Antibody variants against the putative nitrogen fixation protein NifT

The target is putative nitrogen fixation protein NifT from Gammaproteobacteria: MANIILRQRADGMHCYIAKKDLEAKVTFLEFDRPDYWGGRIELESGQDWFIAPLTARPAFPVTLRAKKCES

The starting antibody Fv, with its heavy (H:) and light (L:) chains each numbered sequentially, is: VH: QVQLVQSGAEVKKPGSSVKVSCKASGYTGTFILDNWVRQAPGQGLEYLGIIHFYFGQTNYNEKFKGRVTITADKSTSTAYMELSSLRSEDTAVYYCARLSIGLSYRKTVSWVWGQGTMVTVSS VL: DVVMTQSPLSLPVTLGQPASISCRSSQSLLYNNGESFLYWFQQRPGQSPRRLIYQASNRFSGVPDRFSGSGSGTDFTLKISRVEAEDVGVYYCMQTFQLPYTFGQGTKLEIK

Predicted structure:
């Protein structure tokens, strides 16, 4: 588990992983609903992360606990 | 596709509890929300609550004030709804409905209703 | 809770004629991705509800193309271009924008 920071920018959502000093554009979010938000995120870097789903879309920027996905 | 098969009709006395099962068969996706809805005779649809099947997160309609409990058993692909402290106005057909997202998850939404379970509450 | 209001509640229609059912929400169902989180269901006499439309305007697989949904935000419409005898039943809208989900009162479609 690691803290990630999600930010909404003019060109889309970006994910920052402070422990790795890594920022990448989010290319996919599994659950993007007003009542259910999160799940698997796919990054332009090729990494995938998992956010335990929330019952509402968060306000951005947001810091969330996430788990890096393995194949 | 997914089929939802609910447990059989029940006759209950006031003050007792009922537990309705909803067994899924067929294809399962990565994201599953099981909804519970009821319909009193001659009336419209009323929402009871929801469970995220794999994560176990629930949300209940506050109208029922803690009388509703929804659970899931992943090993049998079965969801349950329990309604306690039954009253005559709880007489209704109880439905489960599954929202699922499959292998085509980015483009495909599936919604399936169960056949319904008649629950009659009478003295 | 989001209140869903349908009109009319009773809709007699001549076979082969169009039908239109309105659904209004007490707050916007429009999400930031441009989708409105509204479903339509059909319930034939003595049967469980059946899916018709998701996200205001998308037909579920197997739903005849004479059914169409439209609208955004707070005002939504289900249209049947030519009513058939099998269309008799009660039609419900449901919002899935905010828990608890809520239904309209239902519109009973009958053949004159």
């Amino acid at each position: 588990m690691a803290n990630i920071i999600l930010r909404q920018r003019a060109d889309g959502m970006h994910c920052y992983i402070a422990k790795k000093d890594l920022e990448a554009k989010v290319t996919f979010l599994e659950f993007d609903r007003p009542d259910y938000w999160g799940g698997r995120i796919e990054l332009e870097s090729g990494q995938d992360w998992f956010i335990a789903p929330l019952t509402a879309r968060p306000a951005f920027p947001v810091t969330l606990r996430a788990k890096k996905c393995e194949s | 596709q997914v089929q939802l098969v609910q447990s059989g009709a029940e006759v209950k006395k006031p003050g007792s509890s009922v537990k309705v099962s909803c067994k899924a068969s067929g294809y399962t996706g990565t994201f599953i929300l099981d909804n519970w809805v009821r319909q009193a005779p001659g009336q419209g649809l009323e929402y009871l609550g929801i469970i995220h099947f794999y994560f176990g997160q629930t949300n209940y309609n506050e109208k029922f004030k803690g009388r509703v409990t929804i659970t899931a058993d992943k090993s049998t692909s079965t969801a349950y709804m329990e309604l306690s402290s039954l009253r005559s106005e709880d007489t209704a057909v109880y439905y489960c409905a599954r929202l699922s997202i499959g292998l085509s998850y980015r483009k495909t939404v599936s919604w399936v209703w169960g056949q319904g379970t008649m629950v009659t509450v009478s003295s | 809770d989001v209140v869903m209001t349908q009109s009319p509640l009773s809709l007699p229609v001549t076979l082969g004629q169009p039908a239109s059912i309105s659904c209004r929400s007490s707050q916007s169902l429009l999400y930031n991705n441009g989708e409105s989180f509204l479903y339509w269901f059909q319930q034939r006499p003595g049967q469980s509800p059946r899916r018709l439309i998701y996200q205001a305007s998308n037909r579920f697989s197997g739903v005849p193309d004479r059914f169409s949904g439209s609208g955004s935000g707070t005002d939504f419409t289900l249209k049947i271009s030519r009513v058939e005898a099998e269309d008799v039943g009660v039609y419900y809208c449901m919002q899935t924008f905010q828990l608890p989900y809520t239904f309209g009162q239902g519109t009973k479609l009958e053949i004159k």

Every structure and binding effect here is a computed prediction, not a measurement.

In L:Phe37→Met/L:Phe97→Leu/L:Tyr101→Arg, both original phenylalanines rest on target Pro34, L:Phe37 also meets target Arg33, and the tyrosine hydrogen-bonds to target Arg33 and Asp35. Is predicted binding increased, decreased or unchanged?

Result: Decreased, so the starting design remains the parent. The variant cannot be placed reliably on the target, leaving no contacts to show which replacement is responsible.

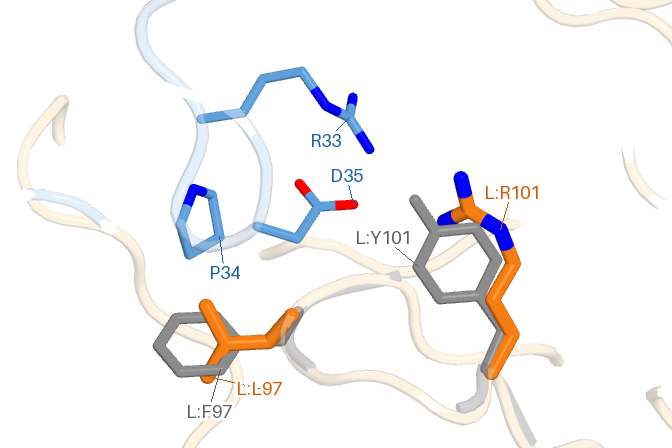
L:Tyr101→Arg and L:Phe97→Leu are overlaid on the parent's pose near target Arg33, Pro34 and Asp35, with old side chains gray, new ones orange and target residues blue. Each close-up shows one of several predicted models, with close polar atoms joined by dashes; only those that persist from model to model count as bonds in the text.

L:Thr96→Ser/L:Tyr101→Ile replaces that same tyrosine and a threonine that grazes target Arg33, Pro34 and Asp35. Does predicted binding go down?

Result: No, it goes up greatly, and this variant becomes the parent. L:Ser96 grazes target Asp35, and L:Ile101 has no lasting contact. The pose shifts, bringing H:Ile50, H:His52 and H:Phe55 against target Thr55, Pro53 and Ala52, respectively. This new packing may outweigh the lost hydrogen bonds, though neither replacement can be credited alone.

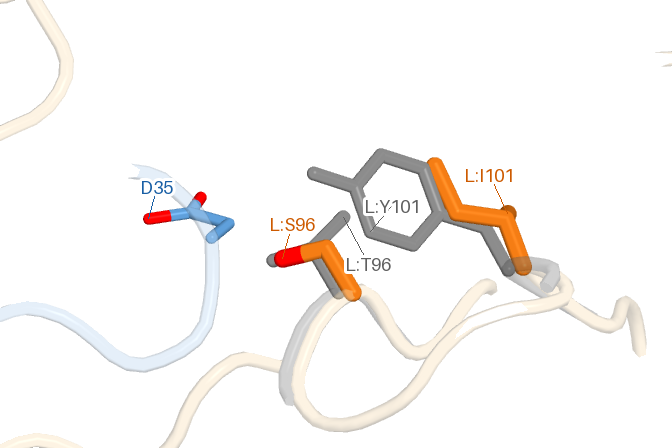
L:Thr96→Ser/L:Tyr101→Ile is shown near target Asp35, with the old binder laid onto the new pose.

Before H:Phe31→Met/H:Leu33→Met/L:Leu99→Ile, H:Phe31 has no stable contact, H:Leu33 lies against target Tyr36, and L:Leu99 against target Ala56. Is this variant predicted to strengthen or weaken binding?

Result: Predicted to weaken it greatly; the parent stays. Both methionines meet target Tyr36, H:Met31 also reaches target Phe31, and H:Asn59 gains a hydrogen bond to target Thr55. L:Ile99 only brushes target Thr55 and Ala56. These contacts do not explain so large a loss.

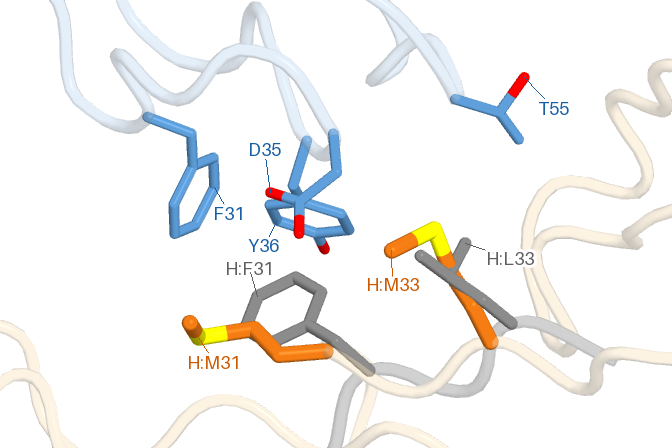
H:Leu33→Met and H:Phe31→Met are shown with target Phe31, Asp35, Tyr36 and Thr55.

H:Gln57→Met replaces a glutamine that sits against target Leu54 and Thr55 and hydrogen-bonds to that threonine's backbone and side chain. Does predicted binding rise?

Result: No, it falls, and the parent is kept. Methionine touches target Ala52 and Leu54 but lacks the polar amide, so the lost hydrogen bonds are a likely cost.

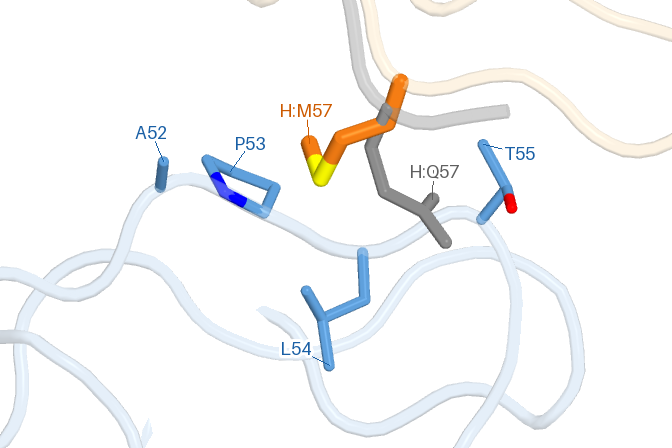
H:Gln57→Met is shown beside target Ala52 through Thr55.

H:Gln57→Tyr puts an aromatic ring in place of the same partner of target Thr55. Is predicted binding increased, decreased or unchanged?

Result: Greatly decreased, and the parent stays. No dependable pose emerges; the ring may be too bulky to fit while preserving the hydrogen bonds.

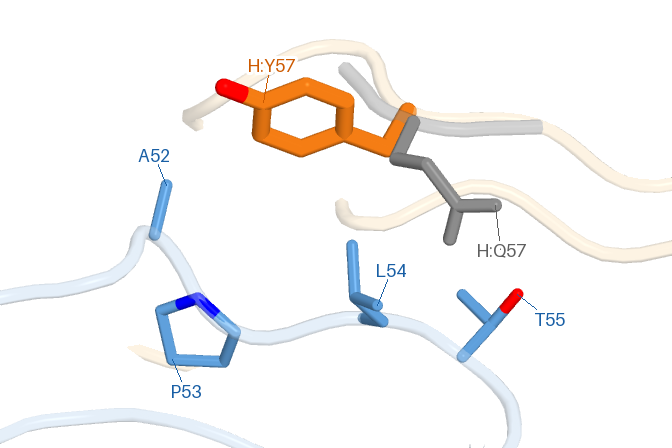
H:Gln57→Tyr is overlaid on the parent's pose beside target Ala52 through Thr55.

H:Gln57→Asp exchanges that glutamine for a shorter, negatively charged residue. Does predicted binding go down?

Result: Yes, it goes down, so glutamine stays. Aspartate keeps both the packing against target Leu54 and Thr55 and the hydrogen bonds, so the contacts leave the decline unexplained.

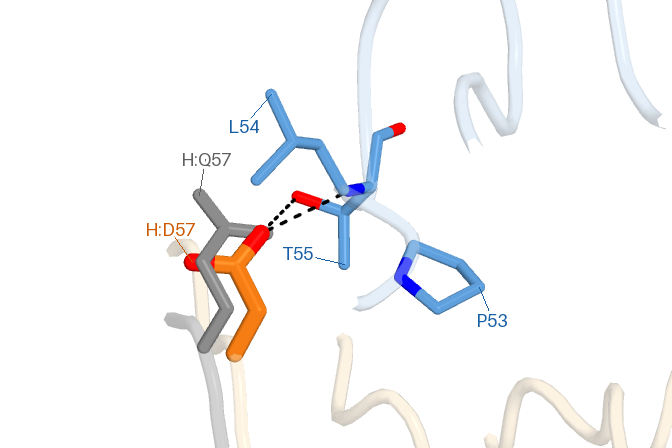
H:Gln57→Asp is shown with target Pro53, Leu54 and Thr55.

H:Gln57→Ser/H:Leu103→Gln/H:Arg106→Trp changes the glutamine along with CDR-H3 residues that skim target Phe31 and Arg33, respectively. Is it predicted to strengthen or weaken binding?

Result: Predicted to weaken it; the parent is retained. H:Ser57 merely grazes target Pro53 and Thr55, and neither new CDR-H3 residue holds a contact, although H:Tyr105 now meets target Glu30 and Phe31. Serine may be too short to keep the hydrogen bonds, but its effect is not isolated.

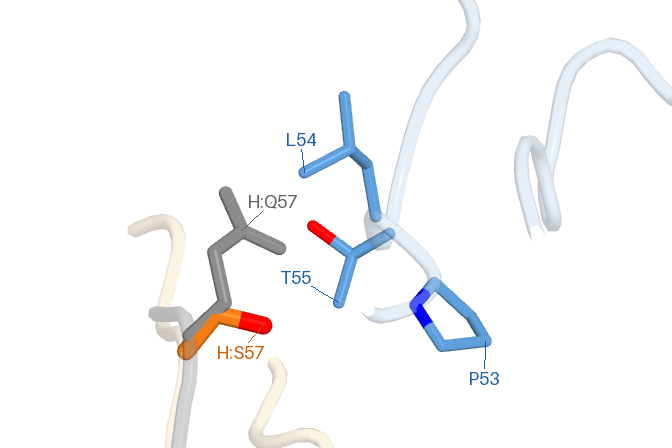
H:Gln57→Ser is shown with target Pro53, Leu54 and Thr55.

In L:Asn32→Ser/L:Phe37→Tyr/L:Leu99→Gln, the old asparagine brushes target Asp32, the phenylalanine covers target Arg33 through Asp35, and the leucine meets target Ala56. Does predicted binding rise?

Result: Yes, it rises, and all three replacements are carried forward. L:Tyr37 preserves the ring's packing, L:Ser32 has no stable contact, and L:Gln99 skims target Thr55 and Ala56. New hydrogen bonds from H:Asn59 to target Thr55 and L:Gln55 to target Arg33 may help, though the former also appears in an earlier, poorer variant.

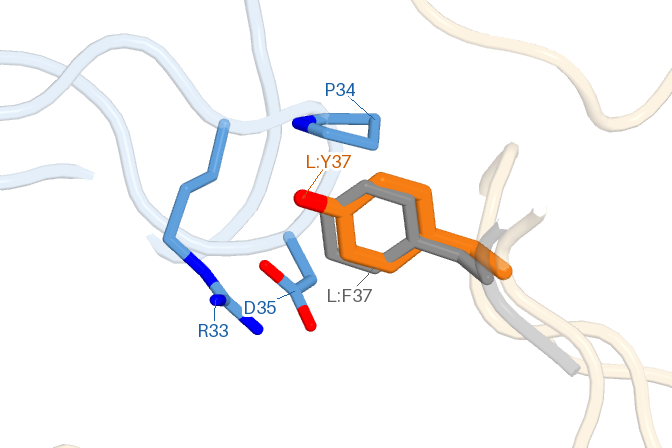
L:Phe37→Tyr is shown with target Arg33, Pro34 and Asp35.

H:Phe55→Tyr adds a hydroxyl to a CDR-H2 ring nestled against target Phe50, Ala52 and Pro53. Is predicted binding increased, decreased or unchanged?

Result: Greatly decreased, so phenylalanine stays. There is no reliable pose to inspect, but this nonpolar patch probably offers the hydroxyl too little room or no hydrogen-bond partner.

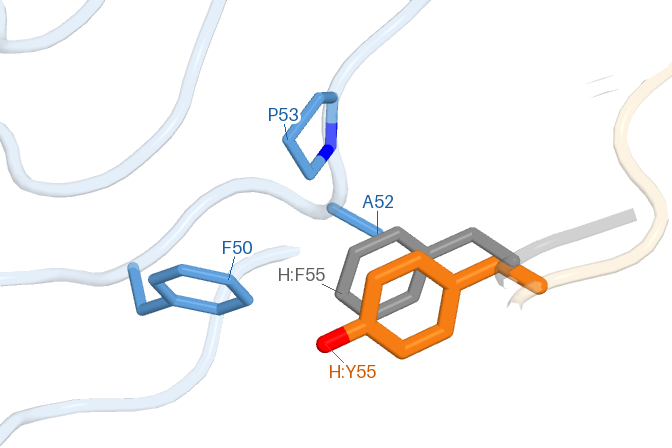
H:Phe55→Tyr is overlaid on the parent's pose near target Phe50, Ala52 and Pro53.

Before H:Thr58→Tyr/H:Arg106→His/L:Tyr31→Arg, the threonine grazes target Thr55 and the arginine grazes target Glu30, Phe31 and Arg33. L:Tyr31 lies against target Asp32, Arg33, Pro34 and Arg57, hydrogen-bonding to the first and last. Does predicted binding go down?

Result: Yes, it goes down sharply, and the parent stays. The pose is uncertain. Losing the well-connected tyrosine and placing a positive charge near target arginines is a plausible cause, though the other replacements may contribute.

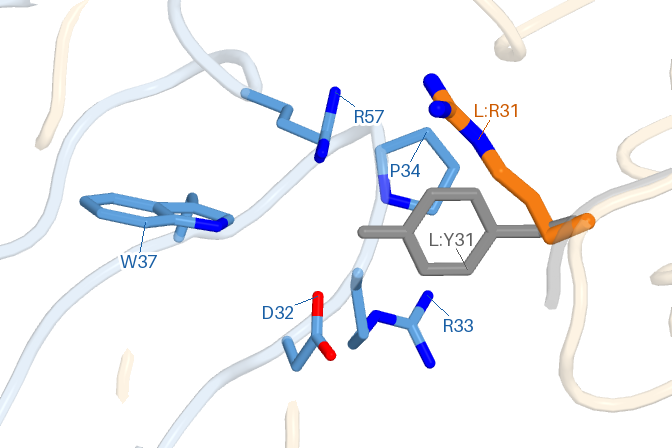
L:Tyr31→Arg is overlaid on the parent's pose near target Asp32, Arg33, Pro34, Trp37 and Arg57.

H:Arg106→Lys/L:Tyr31→Met keeps the charge of that peripheral arginine and replaces the same hydrogen-bonding tyrosine with a flexible, nonpolar side chain. Is it predicted to strengthen or weaken binding?

Result: Predicted to weaken it greatly; the parent is kept. Again no trustworthy pose emerges. Because the lysine replacement is conservative, suspicion falls on the missing tyrosine ring and hydroxyl, without proof.

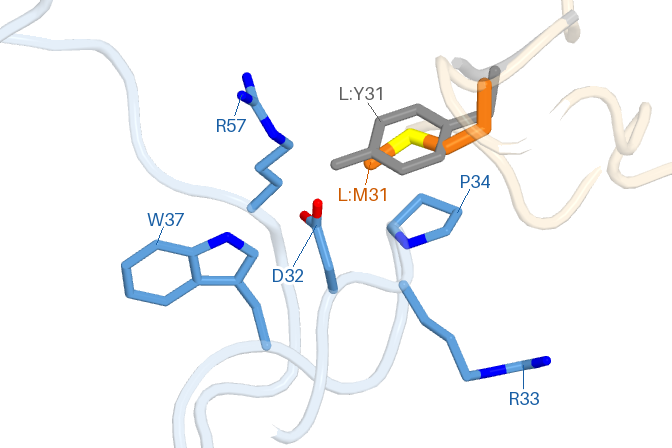
L:Tyr31→Met is shown with target Asp32, Arg33, Pro34, Trp37 and Arg57.

H:Leu33→Val/H:His52→Tyr alters residues that both touch target Tyr36; the histidine also hydrogen-bonds to it and meets target Pro53. Does predicted binding rise?

Result: No, it falls, and the parent stays. H:Val33 loses steady contact, while H:Tyr52 meets target Tyr36 and Thr55 without the hydrogen bond. The pose shifts: H:Ile32 takes over from H:Phe31 against target Phe31 and Tyr36, H:Tyr54 reaches target Phe50, and H:Ile50 leaves target Thr55. The altered side-chain sizes may together force a poorer fit.

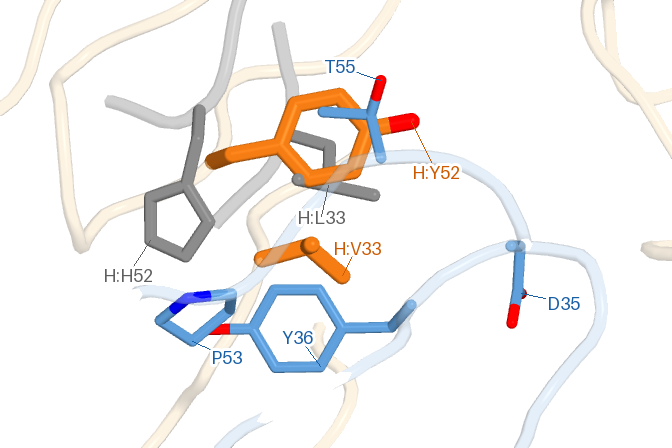
H:His52→Tyr and H:Leu33→Val are shown with target Asp35, Tyr36, Pro53 and Thr55.

H:Gln57→Asp is now made in the current parent, whose glutamine still touches target Leu54 and hydrogen-bonds to target Thr55. Is predicted binding increased, decreased or unchanged?

Result: Increased, and this variant becomes the parent. Aspartate again preserves the contacts, so they do not explain the reversal. The parent has since acquired L:Ser32, L:Tyr37 and L:Gln99, suggesting that this replacement's effect depends on the surrounding sequence.

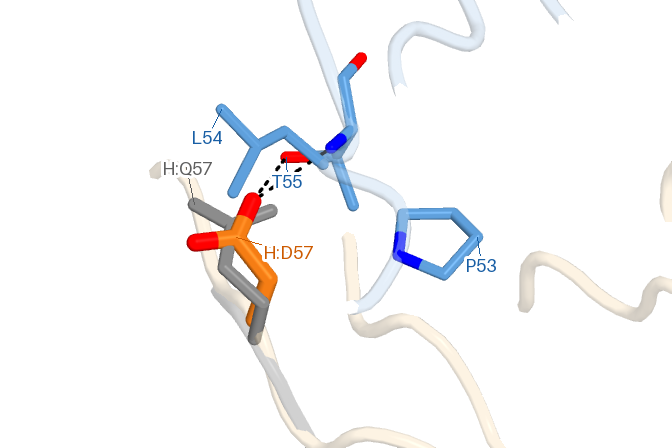
H:Gln57→Asp is shown beside target Pro53, Leu54 and Thr55.

Before H:Phe31→Arg/H:His52→Ala/L:Phe97→Tyr, H:Phe31 rests on target Phe31 and Tyr36, H:His52 hydrogen-bonds to target Tyr36 and touches target Pro53, and L:Phe97 meets target Pro34. Does predicted binding go down?

Result: No, it goes up, giving a new parent. H:Arg31 still meets target Phe31 and L:Tyr97 target Pro34, while H:Ala52 makes only glancing contacts. H:Thr30 gains a backbone hydrogen bond to target Tyr36 and H:Leu33 reaches target Asp35, although L:Tyr37 loses target Arg33 and Asp35. The small alanine may let neighboring residues settle closer, but the contributions cannot be separated.

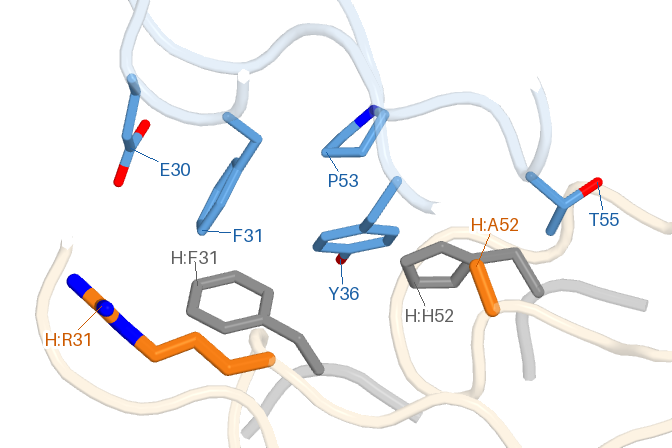
H:His52→Ala and H:Phe31→Arg are shown with target Glu30, Phe31, Tyr36, Pro53 and Thr55.

H:Asp57→Gln/L:Tyr31→His/L:Tyr37→Gln replaces the aspartate bonded to target Thr55, the tyrosine bonded to target Asp32 and Arg57, and the tyrosine resting on target Pro34. Is it predicted to strengthen or weaken binding?

Result: Predicted to weaken it greatly; the parent stays. H:Gln57 touches target Pro53 and Leu54 without bonding to target Thr55. L:His31 bonds to the backbone of target Asp32 but loses target Arg33 and Arg57; both it and L:Gln37 still meet target Pro34. Losing hydrogen bonds from both chains probably contributes.

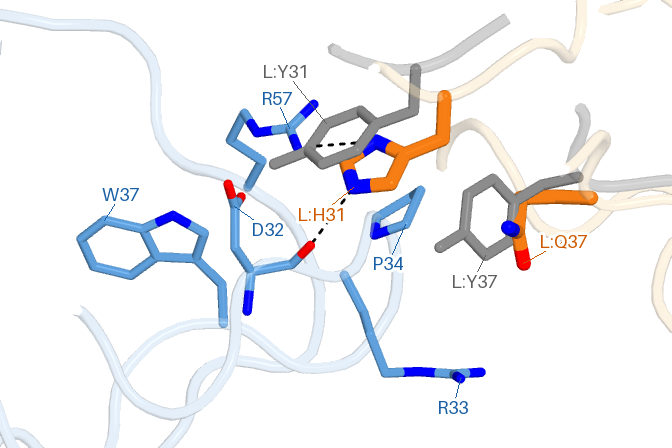
L:Tyr31→His and L:Tyr37→Gln are shown with target Asp32, Arg33, Pro34, Trp37 and Arg57.

The best design overall carries H:Phe31→Arg/H:His52→Ala/H:Gln57→Asp and L:Asn32→Ser/L:Phe37→Tyr/L:Thr96→Ser/L:Phe97→Tyr/L:Leu99→Gln/L:Tyr101→Ile. It has a confidently modelled interface and is predicted to bind far better than the start: VH: QVQLVQSGAEVKKPGSSVKVSCKASGYTGTRILDNWVRQAPGQGLEYLGIIAFYFGDTNYNEKFKGRVTITADKSTSTAYMELSSLRSEDTAVYYCARLSIGLSYRKTVSWVWGQGTMVTVSS VL: DVVMTQSPLSLPVTLGQPASISCRSSQSLLYSNGESYLYWFQQRPGQSPRRLIYQASNRFSGVPDRFSGSGSGTDFTLKISRVEAEDVGVYYCMQSYQQPITFGQGTKLEIK

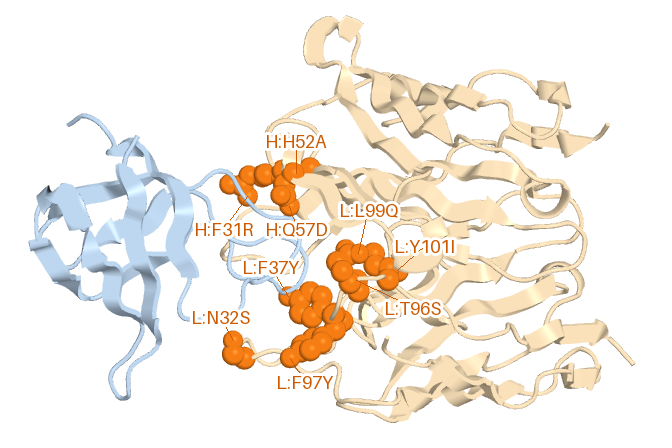
The final complex shows the target in pale blue and the binder in pale orange, with side chains that differ from the start as orange spheres.

The predictions favor a binder that holds two stretches of NifT. Along target Phe31 through Tyr36, they favor tyrosine at L:31, bridging target Asp32 and Arg57, and aromatic rings at L:37 and L:97 against target Pro34. H:Leu33, H:Ile101 and the H:Thr30 backbone engage target Tyr36, while H:Arg31 meets target Phe31. Along target Phe50 through Thr55, they favor nonpolar phenylalanine at H:55 and a hydrogen-bonding aspartate or glutamine at H:57, depending on context, with H:Ile50 and H:Asn59 also holding target Thr55. Smaller residues at L:101 and H:52 are favored within the combinations tried, even at the price of hydrogen bonds.

The predictions disfavor a hydroxyl on H:Phe55 and methionine or tyrosine at H:57. Every variant that replaces L:Tyr31, always alongside other changes, is also predicted to bind far more weakly.